User: The target is the YcgL domain-containing protein ECA2367: MFCVIYRSVKRDQTYLYVEKKDDFSRVPEELMKSFGAPQLAMVLPLNGRKKLANADIEKVKLALQEQGFYLQVPPPVESLLTTPV

The starting antibody Fv, numbered sequentially along each chain, is: VH: EVQLQESGPSLVKPSQTLSLTCSVTGDSVTSGRWSWIRKFPGNKLEYMGYIYYSGNTDYHPSLKSRISITRDTSKNQYYLQLNSVTTEDTATYYCASGLLDVWGAGTTVTVSS VL: DIVLTQSPATLSVTPGDSVSLSCRASQSLFMLLHWYQQKSHESPRLLIKYAKSLESGIPSRFSGSGSGTDFTLSINSVETEDFGMYFCQQADFGPPTFGGGTKLEIK

Computed backbone of the complex, before any changes:
């Protein structure tokens, strides 16, 4: 099983995983609009156990199977504006 | 058609371990992923964790120190174990499919002396 | 964790009224927001996925709208079977989280 990973030009550190190169037919239209023009970043084999840098490979496999895509966003920026007591 | 059914005790004493079973029909517990969710008094829903097709688990960080989700593939069942329960663990417990589109009927567990 | 804030906490209506339920997210979800109904003594039932997509078998009086941080579930002409709890939910941004719910009750 392979996944194809695209980087967003509109949103930093945002990646879209699909099963087949250039096939976004299972991605919600409004998500693609917000994601922007996809830039091919990587083609990655998912057979055999490799860890992904910021994604659980089991989550990615099941998301691809169940919904046809996986969206990787950056973690929320921690706010230093809150003042603990 | 996928169906899930929870079973287990309705009353557990504080500091004990809560153990629940989810029986799955219409699909295999070795396919996809399977979850536990609970609903507290006051209608708050909390995701607890998943068990994946591989047998690996992913737990909510707040429960990670005391939760265990396991399965028995020969019985097509998966299980919740929650250690060191308190009265704050009183809830209705649901098992659900990976997309959370199919849920069991739920089982109410009271933690009380 | 993503916080989902639902409002109002309770809506009291008469059958035949049209209503809107709000869900606000602590960060953009794009359109990756889902709606569930839970009637008394029943398990949750998926109504709408991806903000707007009506689940198979759900009556057309239900509709969803919104994207980003603000989402709305609308019910045109509420029927007696529609009373119960409504939850929004996300599962694509960290651990799955649910809103606090809106209770739809008979006036």
């Amino acid at each position: 099983m392979f996944c194809v990973i695209y980087r967003s030009v509109k949103r930093d550190q945002t990646y879209l995983y699909v099963e087949k190169k250039d096939d976004f037919s299972r991605v919600p239209e409004e998500l693609m609009k917000s994601f922007g023009a996809p830039q091919l970043a990587m083609v990655l084999p998912l057979n055999g156990r490799k860890k992904l840098a910021n994604a659980d490979i089991e989550k990615v496999k099941l998301a691809l199977q169940e919904q046809g895509f996986y969206l990787q966003v950056p973690p929320p920026v921690e706010s230093l504006l809150t003042t603990p007591v | 058609e996928v169906q899930l059914q929870e079973s287990g005790p309705s009353l557990v004493k504080p500091s004990q371990t809560l153990s629940l079973t989810c029986s799955v029909t219409g699909d295999s517990v070795t396919s996809g992923r399977w979850s536990w969710i609970r609903k507290f008094p006051g209608n708050k829903l909390e995701y607890m964790g998943y068990i994946y097709y591989s047998g690996n688990t992913d737990y909510h960080p707040s429960l990670k120190s005391r939760i265990s989700i396991t399965r028995d593939t020969s019985k097509n069942q998966y299980y919740l174990q929650l250690n060191s329960v308190t009265t704050e663990d009183t809830a209705t417990y649901y098992c659900a499919s990976g997309l959370l589109d199919v849920w069991g009927a739920g089982t109410t567990v009271t933690v009380s002396s | 964790d993503i916080v989902l804030t639902q409002s109002p906490a309770t809506l009291s209506v008469t059958p035949g009224d049209s209503v809107s339920l709000s869900c606000r997210a602590s960060q953009s979800l794009f359109m990756l927001l889902h709606w569930y109904q839970q009637k008394s003594h029943e398990s949750p039932r998926l109504l709408i996925k991806y903000a707007k997509s009506l689940e198979s078998g759900i009556p057309s009086r239900f509709s969803g709208s919104g994207s980003g941080t603000d989402f709305t579930l609308s019910i045109n002409s509420v029927e007696t079977e529609d009373f119960g709890m409504y939850f929004c939910q996300q599962a694509d941004f960290g651990p799955p989280t649910f809103g606090g719910g809106t209770k739809l009750e008979i006036k």

Expert: Every structure here, and every gain, loss or lack of change, is computed rather than measured.

User: What does VL F30W/D92L/F93Y do?

Expert: VL F30, in CDR-L1, rests against target R11, L31, S34 and L71. In CDR-L3, D92 grazes target Q67 and L71, while F93 contacts L71 and V73. The variant is a better predicted binder and becomes the working design. The pose shifts: VL W30 adds target T14, F35 and V73, L92 meets V73, and Y93 covers V73 and P76. Fuller coverage of this largely nonpolar patch probably helps, though no swap can take sole credit.

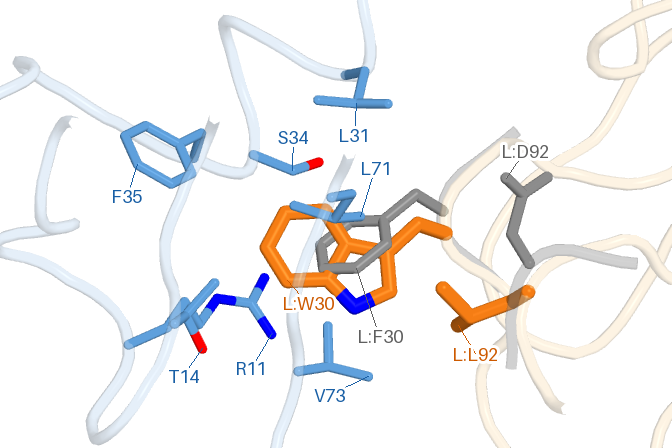
VL F30W/D92L near target L31, F35, L71 and V73, with old side chains gray, new ones orange and target residues blue. Dashes in these pictures mark polar contacts in a single prediction; some don't hold up in repeat predictions, and the text doesn't count them.

User: What about VH N56L with VL L92Q?

Expert: VH N56, in CDR-H2, hydrogen-bonds to target E58, and VL L92 contacts target V73. The pair is predicted to impair binding severely, leaving no reliable pose. Either the lost hydrogen bond or a polar group beside valine could be responsible.

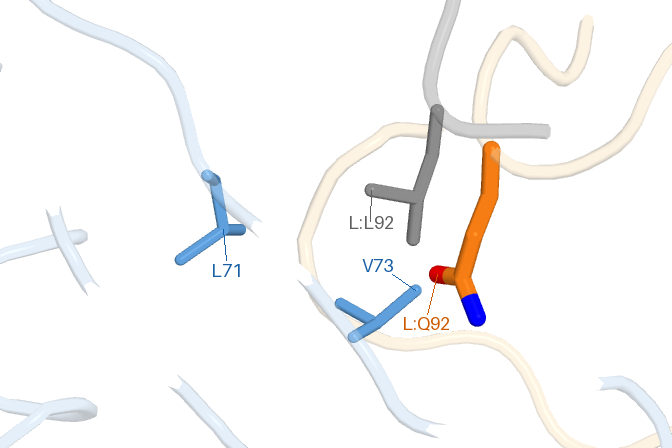
VL L92Q beside target L71 and V73.

User: And VH L99I with VL L32V/Y50K?

Expert: VH L99, in CDR-H3, lies against target E66. VL L32 skims target L31 and L71, while Y50, in CDR-L2, contacts P28 and F69 and hydrogen-bonds to Q67. This is a far poorer predicted binder, with no dependable placement. Losing the ring against proline and phenylalanine is one plausible cause.

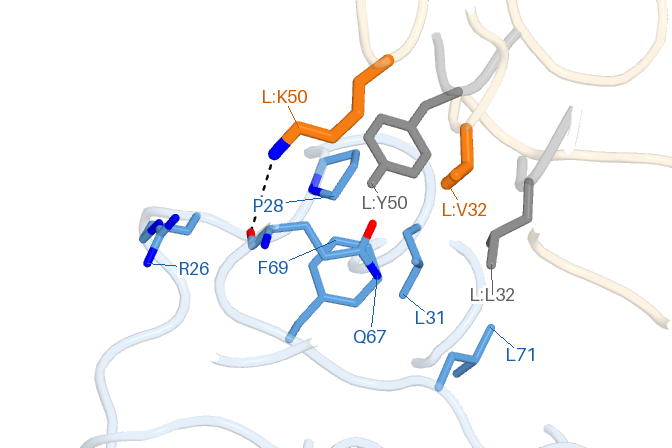
VL Y50K/L32V near target P28, L31, Q67 and F69.

User: How does VH R33V fare?

Expert: VH R33, in CDR-H1, leans on target L62. The swap is predicted to be very damaging, and the complex becomes uncertain. Valine may be too short to reach that helix, and it removes a positive charge near target E66.

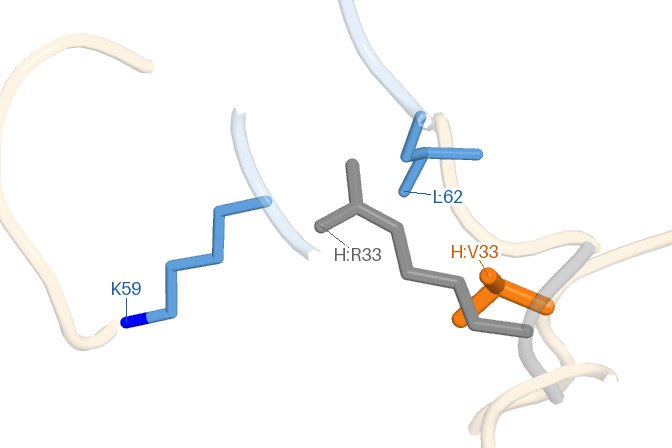
VH R33V near target K59 and L62.

User: What happens with VH Y52W/N56S and VL L92R?

Expert: VH Y52 contacts target L62, VH N56 bonds to target E58, and VL L92 touches target V73. The set is predicted to impair binding greatly. No convincing pose emerges; a charge beside V73 may be unfavorable, but the VH swaps could also contribute.

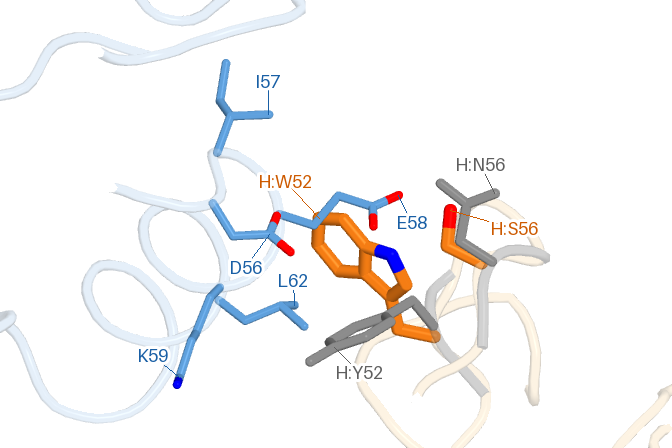
VH Y52W/N56S laid onto the earlier pose, near target E58, K59 and L62.

User: And VL G94N?

Expert: VL G94, in CDR-L3, only brushes target K59. The swap is predicted to be tolerated, with little change, and is not kept. Asparagine makes similarly faint contact, apparently adding nothing useful.

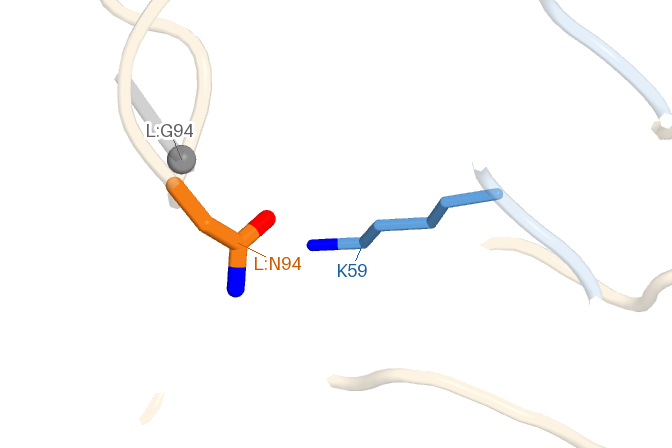
VL G94N beside target K59.

User: What of VL L92Q/Y93Q?

Expert: Both old residues contact target V73, and VL Y93 also reaches target P76. The result is a much poorer predicted binder without a credible pose. Polar amides probably replace this nonpolar packing badly.

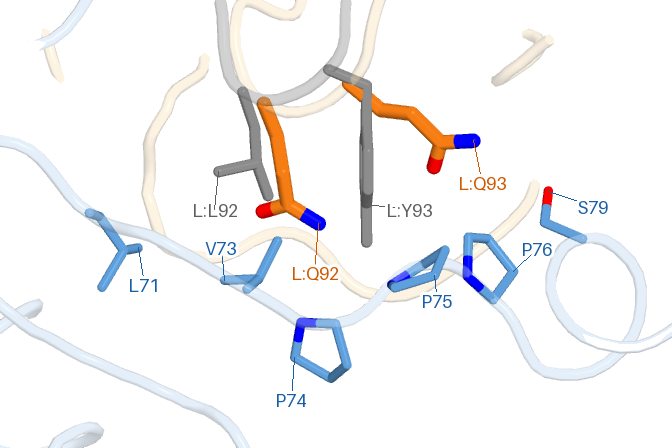
VL L92Q/Y93Q near target L71, V73 and P76.

User: How about VL Y93L?

Expert: This replaces the ring lying on target V73 and P76, and is predicted to impair binding. Leucine hardly reaches V73, and VL Q27 also loses target P76, although VL L32 gains target F69. A broad ring seems to cover this surface better.

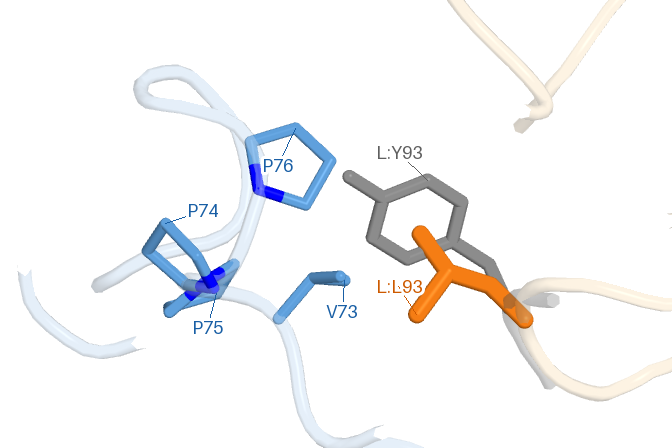
VL Y93L beside target V73 and P74 to P76.

User: What follows from VH G32R/R33L/Y53P with VL L32P?

Expert: VH G32 grazes target L62 and E66, R33 contacts L62, and Y53 contacts E58 and L62; VL L32 skims target L31 and L71. The combination is a poorer predicted binder. VH R32 meets target E66, L33 makes a backbone hydrogen bond with it, and L33 and P53 keep L62. However, VL K52 loses its salt bridge to target E30, and packing on target E58 and P76 thins, perhaps outweighing the gains.

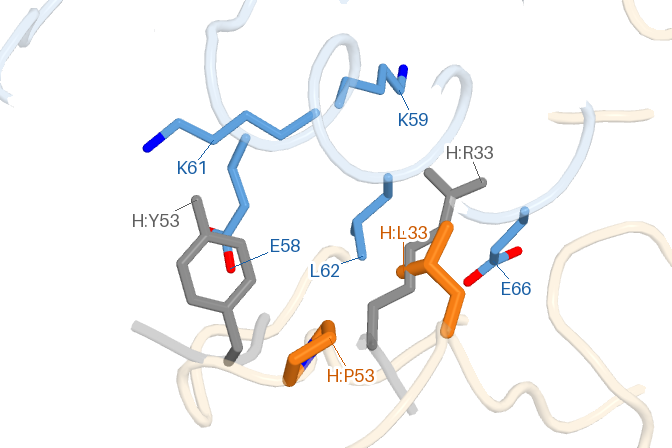
VH R33L/Y53P near target E58, L62 and E66.

User: And VH G32M/Y53Q with VL K52N/Y93L?

Expert: VH G32 brushes target L62 and E66, and VH Y53 rests on target E58 and L62. VL K52 pairs with target E30, and VL Y93 covers target V73 and P76. These swaps are predicted to be highly damaging, yielding no trustworthy pose. Losing the salt bridge may compound the cost of VL Y93L.

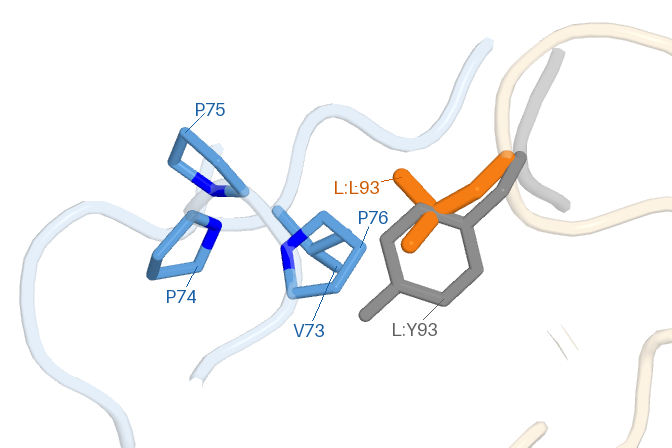
VL Y93L laid onto the earlier pose, beside target V73 and P76.

User: What does VL L92D do?

Expert: It restores the starting aspartate where leucine touches target V73, and is predicted to impair binding drastically. The pose is no longer reliable. With VL W30 and Y93 present, this site appears to need nonpolar packing, consistent with the glutamine and arginine variants.

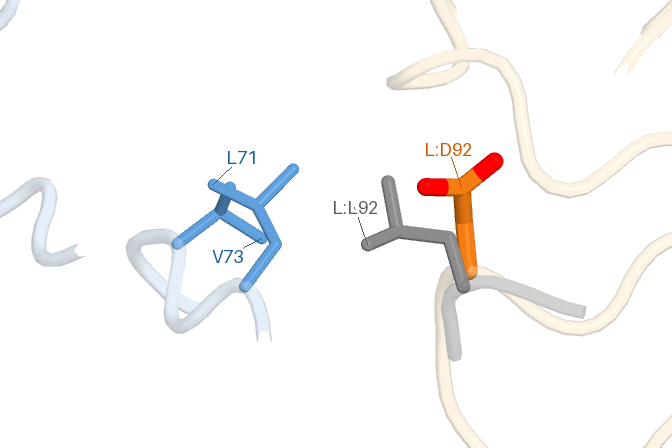
VL L92D laid onto the earlier pose, beside target L71 and V73.

User: What about VH N56H with VL Y50F?

Expert: VH N56 hydrogen-bonds to target E58; VL Y50 bonds to target Q67 and contacts P28 and F69. The pair is predicted to improve binding and joins the working design. VH H56 has no consistent contact, VL F50 lies against target P28, Q67 and F69, and VH R33 gains target E66. Both hydrogen bonds therefore look dispensable, though neither swap's contribution is isolated.

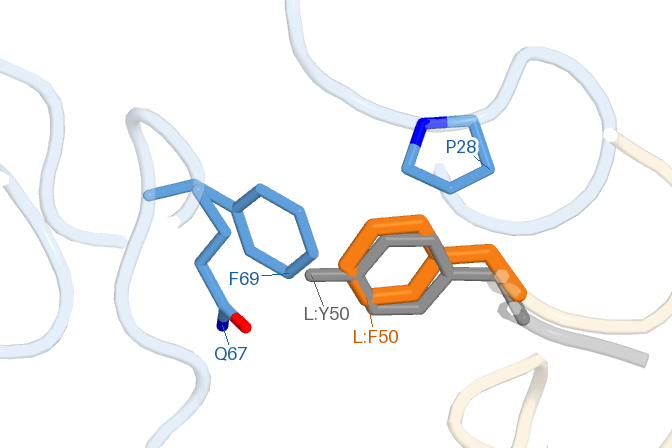
VL Y50F against target P28, Q67 and F69.

User: And VH D58W?

Expert: VH D58, in CDR-H2, forms a salt bridge with target K59. The variant is a far poorer predicted binder, with no settled pose. Tryptophan removes the charge pairing and may also crowd the site.

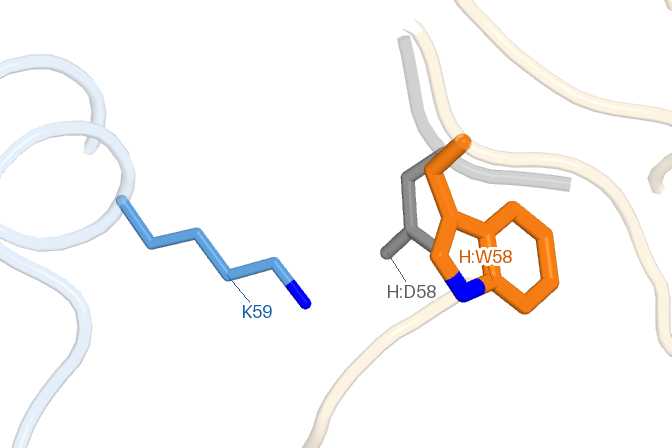
VH D58W laid onto the earlier pose, near target K59.

User: How does VL G94D fare?

Expert: VL G94 now has no lasting target contact. The swap is predicted to be advantageous and is carried forward. Aspartate lies against target K59 and forms a salt bridge. Since similarly sized asparagine changed little earlier, charge is the likely reason.

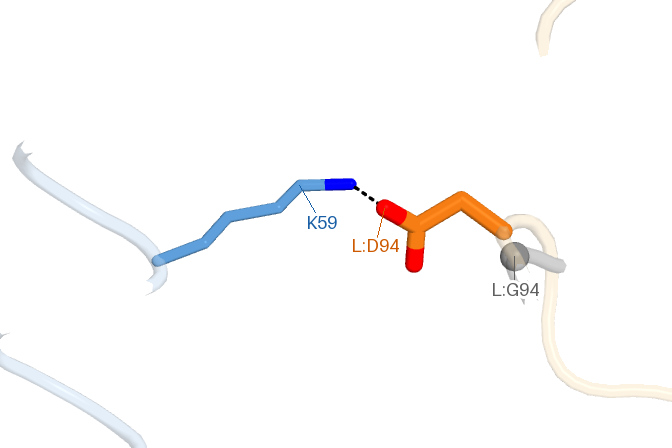
VL G94D beside target K59.

User: And VL P96I?

Expert: VL P96, in CDR-L3, makes no regular contact with the target. Predicted binding is about the same, so proline stays. Isoleucine does not engage the target either, which probably explains the indifference.

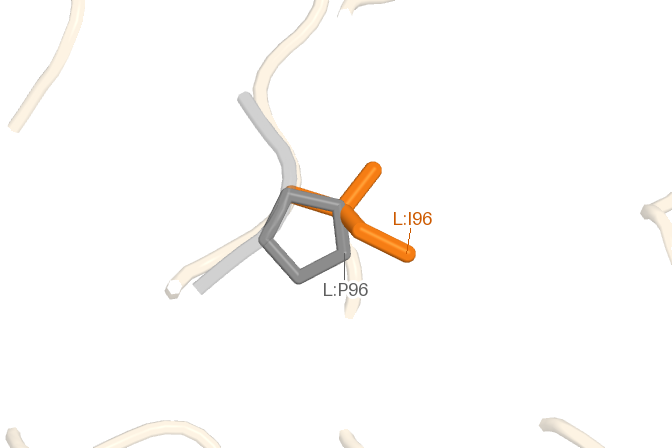
VL P96I, with no target residue close enough to draw.

User: What happens with VL W30Y?

Expert: VL W30 spans target R11, T14, L31, S34, F35, L71 and V73. Tyrosine is predicted to impair binding. It retains only L31, S34 and L71, and VH Y52 loses its hydrogen bond to target Q65. The larger indole seems to fill this site better.

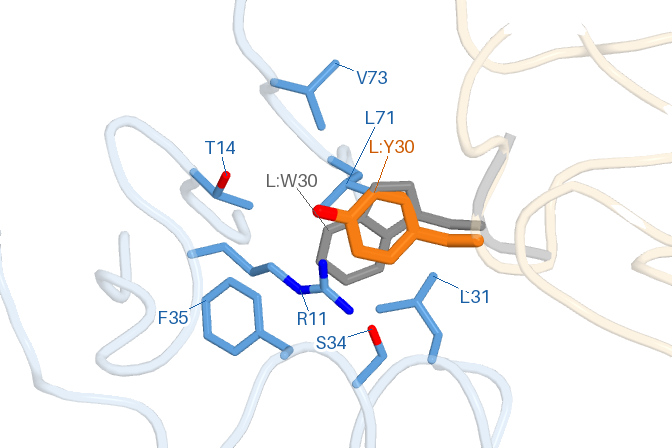
VL W30Y among target R11, T14, L31, S34, F35, L71 and V73.

User: What about VH Y53W with VL M31I?

Expert: VH Y53 now rests on target Q65, and VL M31, in CDR-L1, on target P28, E30 and L31. This is a poorer predicted binder. VL I31 keeps those contacts, but VH W53 only grazes Q65, and VH Y52 loses its hydrogen bond there. The neighboring rings may hinder each other.

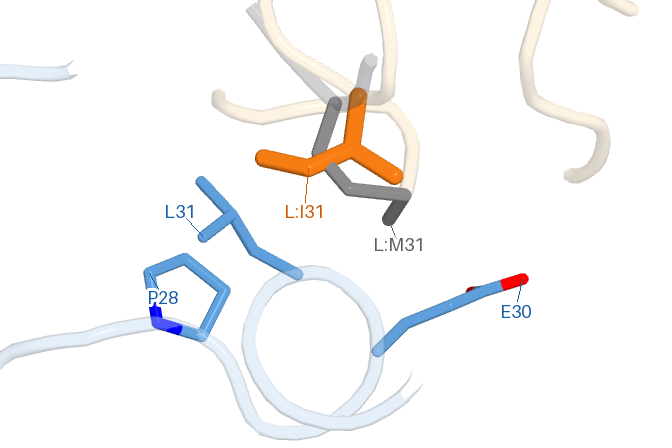
VL M31I against target P28, E30 and L31.

User: And VH Y52I/Y53W/L99P with VL M31I?

Expert: VH Y52 contacts target K61 and L62 and hydrogen-bonds to their backbone and to Q65. VH Y53 touches target Q65, VH L99 target E66, and VL M31 target P28, E30 and L31. The set is predicted to improve binding and becomes the working design. VH I52 keeps target L62, while W53 spreads across K61, L62 and Q65; VH P99 and VL I31 preserve their predecessors' contacts. Adding VH Y52I/L99P thus reverses the previous round's outcome, perhaps because isoleucine makes room for tryptophan, though proline may contribute.

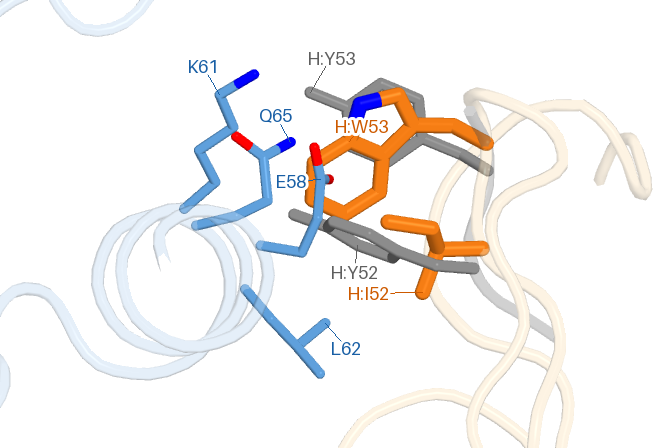
VH Y52I/Y53W near target E58, K61, L62 and Q65.

User: Which design is best overall, and what does this target want?

Expert: The latest working design is a far better predicted binder than the start, with a confidently modelled interface. It carries VH Y52I/Y53W/N56H/L99P and VL F30W/M31I/Y50F/D92L/F93Y/G94D: VH: EVQLQESGPSLVKPSQTLSLTCSVTGDSVTSGRWSWIRKFPGNKLEYMGYIIWSGHTDYHPSLKSRISITRDTSKNQYYLQLNSVTTEDTATYYCASGPLDVWGAGTTVTVSS VL: DIVLTQSPATLSVTPGDSVSLSCRASQSLWILLHWYQQKSHESPRLLIKFAKSLESGIPSRFSGSGSGTDFTLSINSVETEDFGMYFCQQALYDPPTFGGGTKLEIK

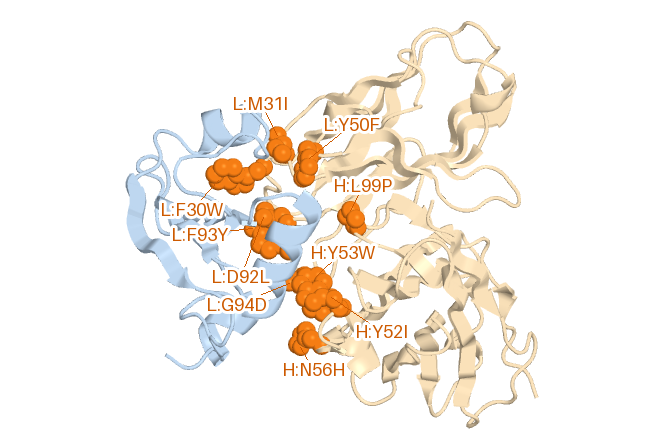
The final complex, with the target pale blue, the binder pale orange and changed side chains as orange spheres.

The predictions favor broad nonpolar packing from VL: tryptophan at 30 against target F35, L71 and V73, leucine at 92 and an aromatic ring at 93 over V73, and a ring at 50 on P28 and F69. On the target helix bearing L62 and Q65, they favor VH W53 when accompanied by I52 and P99.

They also favor complementary charges: VH D58 and VL D94 for target K59, VH R33 for target E66, and VL K52 for target E30. They disfavor polar or charged residues at VL 92, smaller side chains at VL 30 or 93, valine at VH 33 and tryptophan at VH 58.